Target, a bacterial resolvase/invertase-type recombinase catalytic domain-containing protein: MRIYIGYKYTNVADKQALIQKLLEFSSFLEKAGHQTFILGRDIQNWQGSLPLWKTFPAIIGNMLKSDAFVAYITSPVPSKGLEVEKALSAVLGKKRLFVTDSLEGDATAEDSAYVSAGNSVESTASDILAKLK

Starting minibinder: SKEIEREIDRAVRELGRLLREVSDEISVENAEKFIQLLKFMLKFAEDEGKEEYKGAIRFLRKLIKVMEKVKEEIKAAQ

The two are predicted to dock like this:
């Protein structure tokens, strides 16, 4: 399947650690036979300076092509970009999973769409793959 | 600029094609919700009034028009 990977970026203290985590996560999904989309990797070259008239079509087009939206949430600070992607995935009827290392602000433990981050990126990816079935 | 407008038009055409490819998977209700999301984004960009949003505003207006047509096509197919 095609998986749109969402994430929070702007308020992350260690952006290099986030990038490596996202790339490792996507690698595990791809080894399992899936295709992944990461806006930073595939469109922005990890630079947030592209104009919105370029990024909006890429976001919408890649969400339309995707079967699932998986958000990797590493911060409780709100992100307007992620909120747009969350709303877009909902109205386009995509399967949605949210990985978080905190249940505050975004989810409760009872929400079946939310996945606690595991001890490793690999275990987190395995949990996501099990829930996408 | 003229090049930016051409790129926006190309993007709108490609998104219209993708939307029509998957239109049998989109309900009229979800098509309407998508249009309302696009309108919300458009209103936010217009209210900010920033010059850098001008291209995004043009893109959103054109995509809304395309999506209104796609919604009517979905209705007609039911």

All structures and outcomes here were computed, so they reflect predicted interfaces rather than measured affinities.

## Variant 1

With L19I, predicted affinity for the target was about maintained. Both isomers met target L64 from binder helix 1, suggesting that the branch point mattered little. The starting sequence remained the working design.

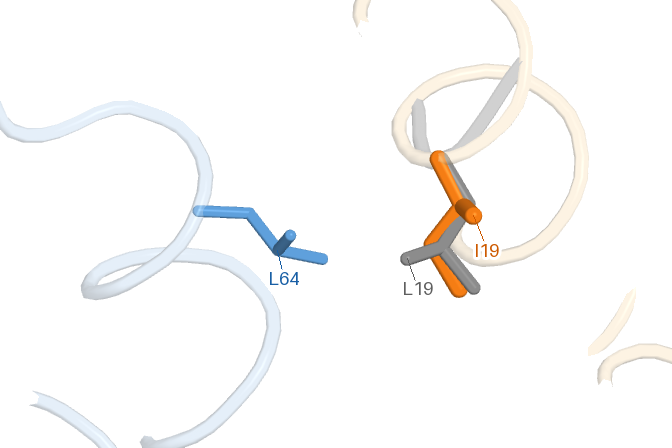
L19I beside target L64, with the old side chain gray, the new one orange and the target blue. These views use one predicted model apiece and draw its polar contacts as dashes; only those that persist from model to model count as bonds in the text.

## Variant 2

Carrying I8W, the binder was predicted to bind far worse than the working design. I8, on helix 1, had rested against target W53, and the variant could not be placed reliably. The larger indole may not have fitted there. I8 stayed.

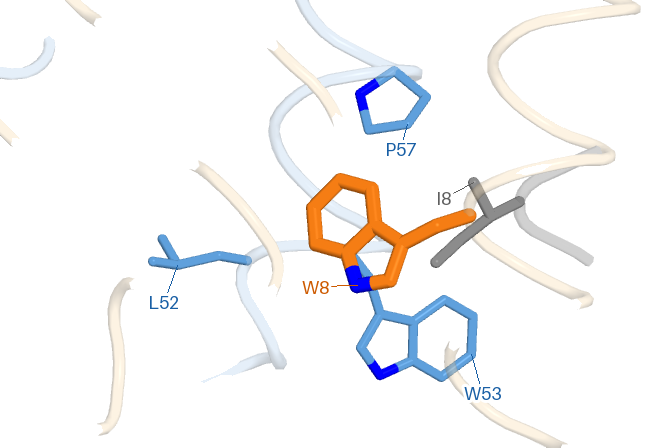
I8W with target L52, W53 and P57.

## Variant 3

Binding was modelled for N30W with M41F, which together hurt it. On helix 2, N30 had grazed target V91, whereas tryptophan lay against L64 and L92. F41 kept methionine's contact with target V84 but lost F56, and target V91 exchanged binder K33 for L37. Either ring may have unsettled the helix, and neither was kept.

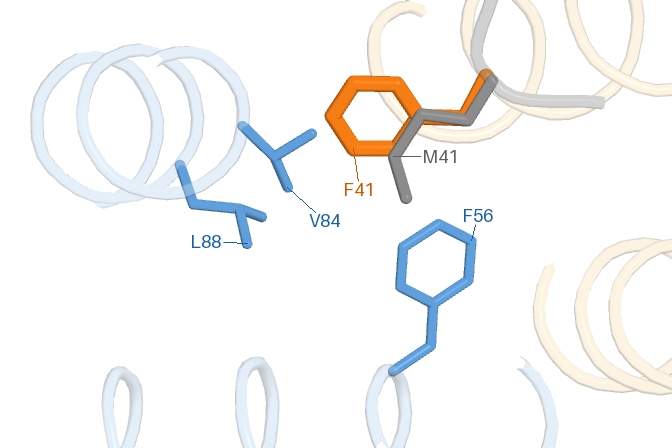
M41F with target F56, V84 and L88.

## Variant 4

The binder with I8R and A56L was expected to bind far less avidly than the working design. I8 had met target W53, and A56, on helix 3, target L52 and F56. No dependable binding mode emerged. A buried charge or crowding could each have been responsible, and both mutations were dropped.

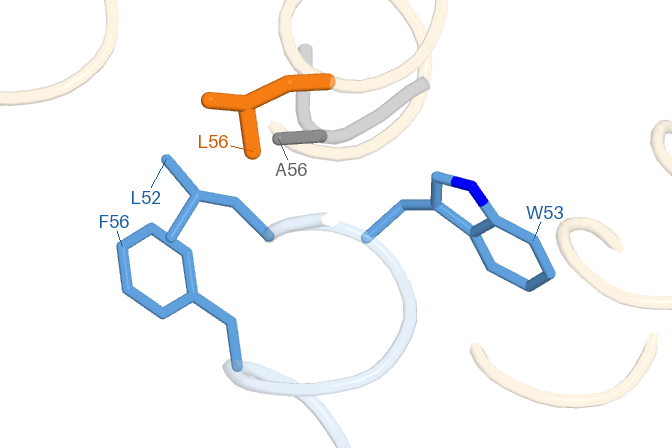
A56L with target L52, W53 and F56.

## Variant 5

With N30Y, predicted binding went down. Asparagine's faint contact with target V91 gave way to a ring against G93, in a target loop. Glycine offers little nonpolar surface, so the ring may have been poorly accommodated. N30 stayed.

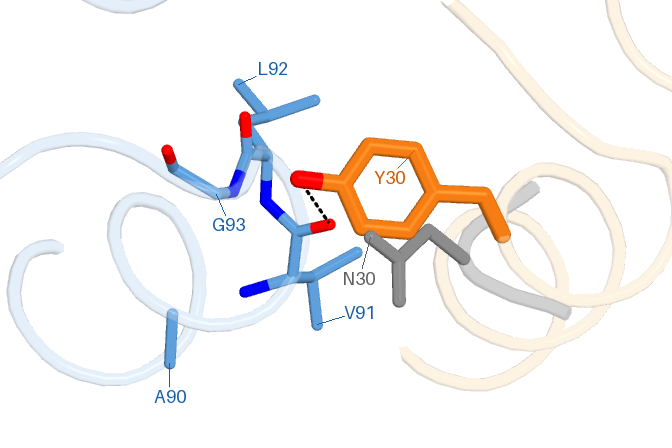
N30Y with target A90, V91, L92 and G93.

## Variant 6

With K33A, predicted affinity for the target improved greatly. Both side chains touched target V91 from helix 2, so the contacts alone did not explain the gain. Alanine favors helices and has no flexible chain to immobilize, which may have helped. K33A entered the working design.

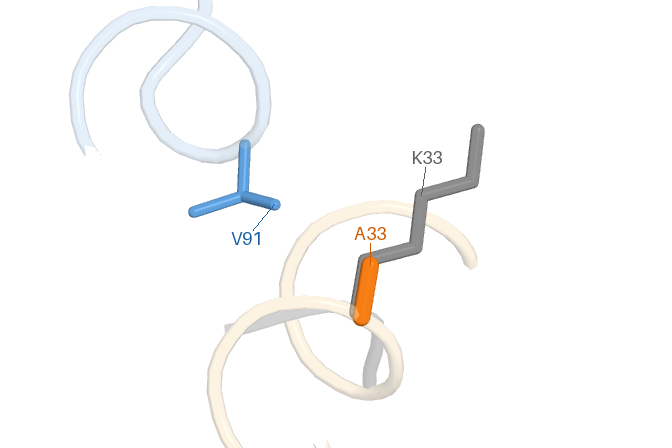
K33A beside target V91.

## Variant 7

Carrying E7R, the binder was predicted to bind far worse than the working design. E7, on helix 1, had leaned on target W53, and the variant had no reliable placement. Repulsion between arginine and nearby target K54 was one possible cause. E7 stayed.

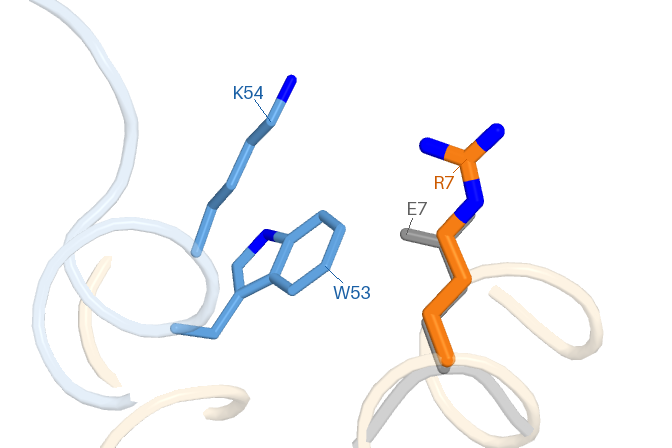
E7R with target W53 and K54.

## Variant 8

Binding was computed for N30Q with A56G, and the pair hurt it. Q30 only skimmed target V91, L92 and G93. Glycine gave up alanine's snug fit against target L52 and F56, merely brushing L52 and W53, although binder F44 gained target K80. Losing the methyl group may have loosened both interface and helix, but that mutation was not isolated. Neither was kept.

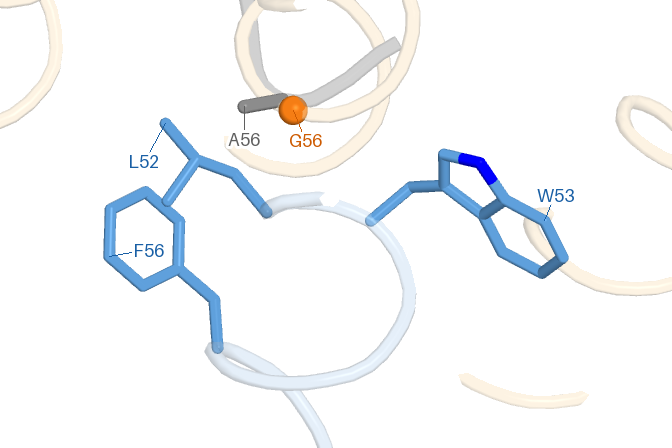
A56G with target L52, W53 and F56.

## Variant 9

The binder with E25K and A45L was expected to bind more avidly than the working design. Position 25, on helix 1, had no lasting target contact either way. On helix 2, leucine reached target L52, where alanine had lacked a steady partner. Extra nonpolar burial was a plausible cause, though the charge reversal could have contributed. Both were carried forward.

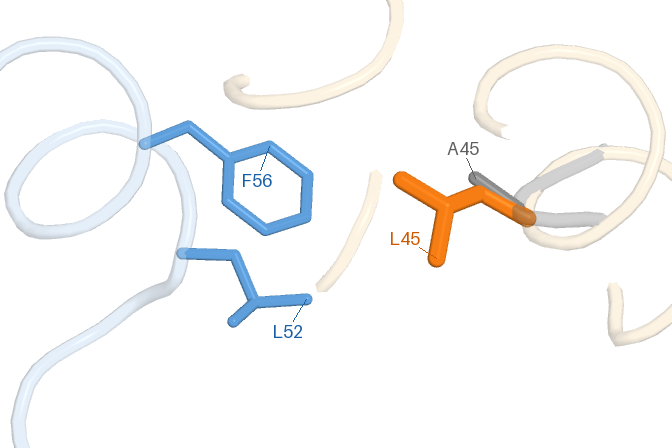
A45L with target L52 and F56.

## Variant 10

With E7L, predicted binding stayed about level. Leucine lay against target W53 as glutamate had, suggesting that this contact relied on the side chain's carbons and needed no negative charge. The working design kept E7.

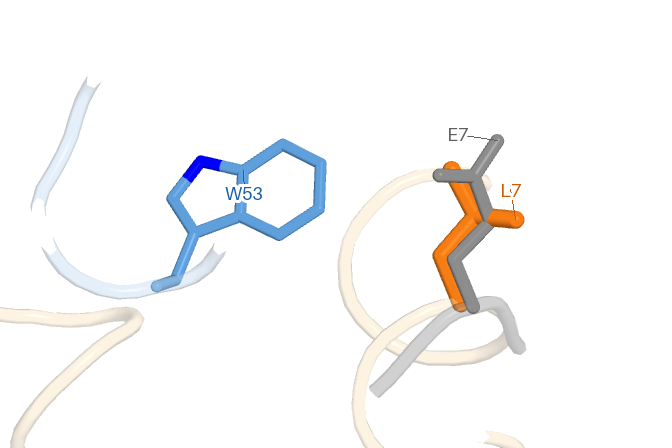
E7L beside target W53.

## Variant 11

With R58Y and V70I, predicted affinity was essentially maintained. Neither helix 3 position engaged the target steadily before or after, which probably explained the indifference. Neither mutation was adopted.

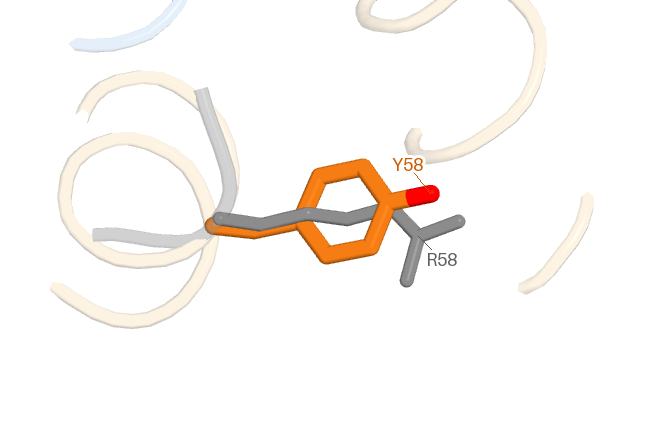
R58Y, with no target residue near enough to draw.

## Variant 12

Carrying I4Y and A56L, the binder was predicted to bind far worse than the working design. Position 4, on helix 1, still met target W53, and position 56 still met target L52 and F56. Binder E7 gained a salt bridge to target K54, while binder L45 lost target L52. A56L had again accompanied a large drop, hinting at crowding, but always with another mutation. The pair was dropped.

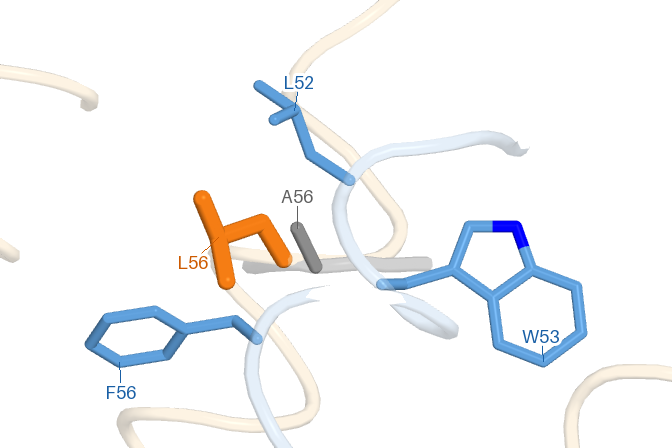
A56L with target L52, W53 and F56.

## Variant 13

Binding was modelled for N30F with F34M, which hurt it greatly. N30 had by then settled against target V91, while F30 only grazed V91, L92 and G93. Also on helix 2, M34 kept target L88 and V91 but lost L92. Moving the ring from position 34 to 30 apparently covered this nonpolar patch less well. Neither mutation was kept.

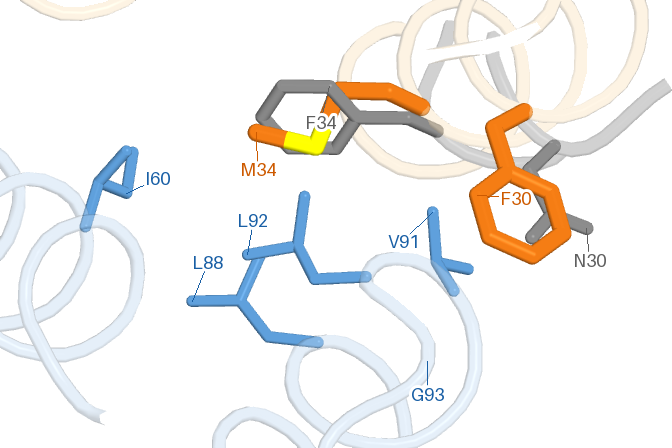
F34M and N30F with target I60, L88, V91, L92 and G93.

## Variant 14

The binder with I4V and M41L was expected to bind about as avidly as the working design. Valine preserved the contact with target W53, and leucine held target V84 while releasing F56. These modest aliphatic exchanges seemed tolerable together, but were not adopted.

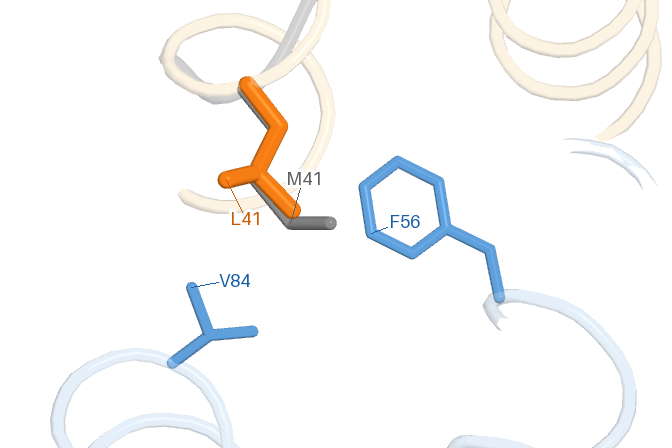
M41L with target F56 and V84.

## Variant 15

With L19A and L63F, predicted binding went up. Alanine largely withdrew from target L64, while on helix 3 phenylalanine pressed against target I60, which leucine had scarcely reached. Binder L18 gained target G61 and L64, binder N30 hydrogen-bonded to the backbone of target V91, and binder M41 lost target V84. Trimming one side chain while enlarging another may have let the binder seat better. Both joined the working design.

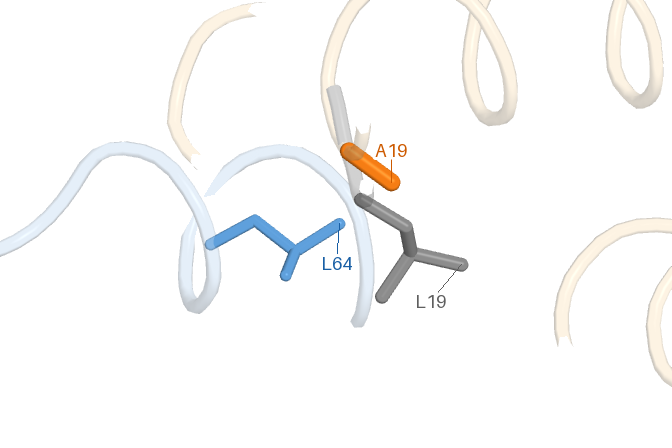
L19A beside target L64.

## Variant 16

With F44Y and F59M, predicted affinity was roughly maintained. On helix 2, tyrosine turned a glancing contact with target K80 into a hydrogen bond. On helix 3, methionine kept target F56 and P57 but lost I60. Binder L18 and A56 also lost target L64 and F56, respectively. The polar gain may have offset the thinner packing. Neither mutation was kept.

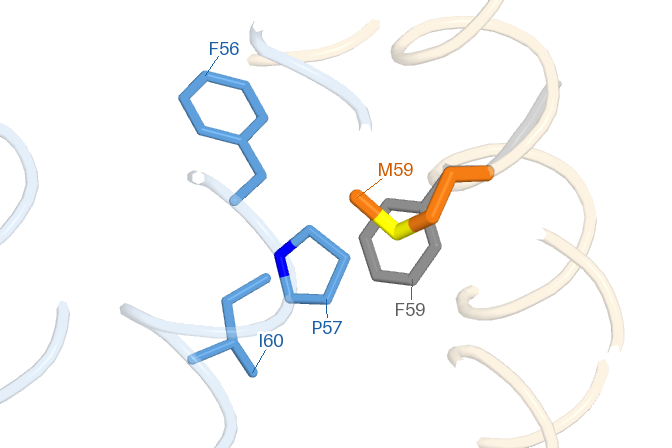
F59M with target F56, P57 and I60.

## Variant 17

Carrying L18D and A33R, the binder was predicted to bind much like the working design. On helix 1, aspartate traded leucine's contacts with target G61, L64 and K65 for a salt bridge to K65. R33 still met target V91. Binder M41 regained target V84, but binder N30 lost its hydrogen bond, F34 lost target I60 and L37 lost target V91. A long cation at 33 was thus tolerated here, perhaps offset by the salt bridge. The pair was not adopted.

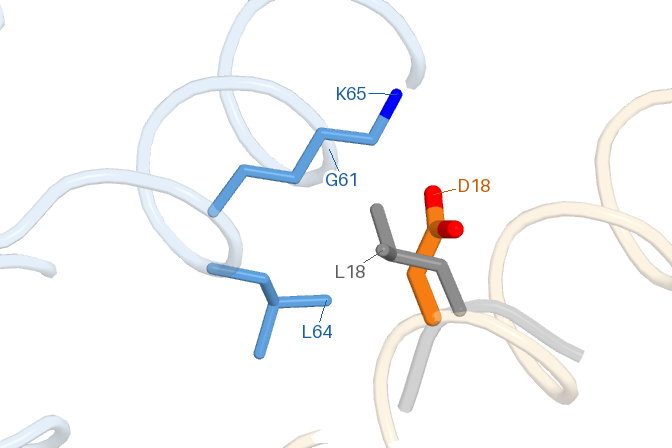
L18D with target G61, L64 and K65.

## Variant 18

Binding was computed for A11W, which neither clearly helped nor hurt it. Both residues touched target P57 from helix 1. The indole found no further partner, so its extra bulk may have faced solvent. A11 stayed.

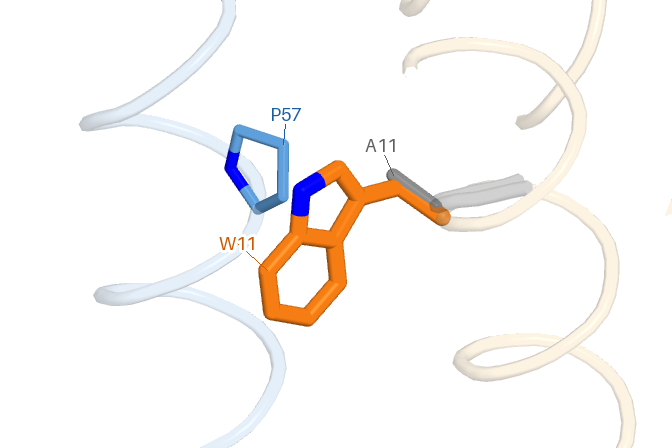
A11W beside target P57.

## Variant 19

The binder with V22L and N30I was expected to bind about as avidly as the working design. On helix 1, leucine firmed up a marginal contact with target L64. Isoleucine exchanged the hydrogen bond to the backbone of target V91 for nonpolar contact with L92. Gains and losses may have cancelled, and neither mutation was kept.

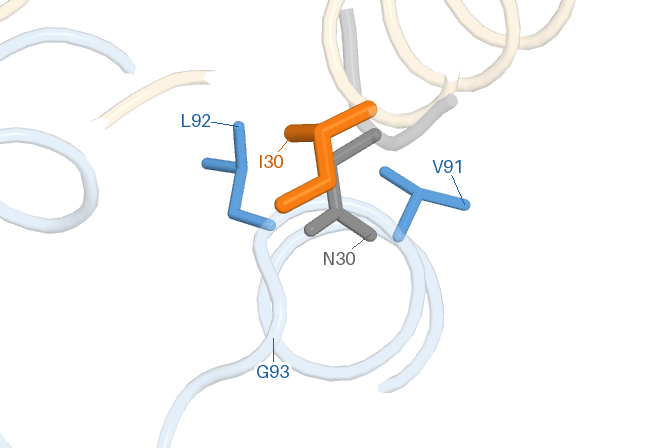
N30I with target V91, L92 and G93.

## Final design

The best design was variant 15, which carried L19A, E25K, K33A, A45L and L63F. It had a confidently modelled interface and was predicted to bind far better than the start.

Final sequence: SKEIEREIDRAVRELGRLAREVSDKISVENAEAFIQLLKFMLKFLEDEGKEEYKGAIRFLRKFIKVMEKVKEEIKAAQ

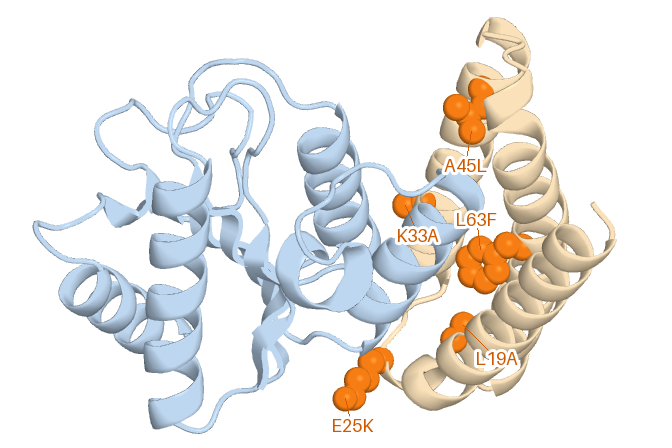
The final complex, with the target pale blue, the binder pale orange and side chains that differ from the start as orange spheres.

## What this target wants

The predictions favored a mostly nonpolar face spread over three binder helices. On helix 1, I4, E7 and I8 surrounded target W53, A11 and L15 met target P57, and L18 covered target G61, L64 and K65. Medium-sized aliphatic residues suited positions 4 and 8, position 7 accepted glutamate or leucine, and position 11 had room for tryptophan.

On helix 2, A33, F34 and L37 covered the patch around target L88 and V91, and alanine in place of lysine at 33 gave the clearest predicted gain from a single mutation. Binder M41 and L45 joined helix 3 residues Y53, A56, F59, L60 and F63 over target L52, F56 and I60. The favored arrangement there was alanine at 56 amid larger hydrophobic side chains. L45 was favored together with K25, and F63 together with A19.

The predictions argued against tryptophan at binder position 8, arginine at 7 and tyrosine at 30. Less certainly, because they appeared only in pairs, they also disfavored other aromatics or glutamine at 30, leucine or glycine at 56, and I4Y, I8R, F34M and M41F. Variants that gained polar bonds to target K65 or K80 while giving up nonpolar contact brought no predicted advantage.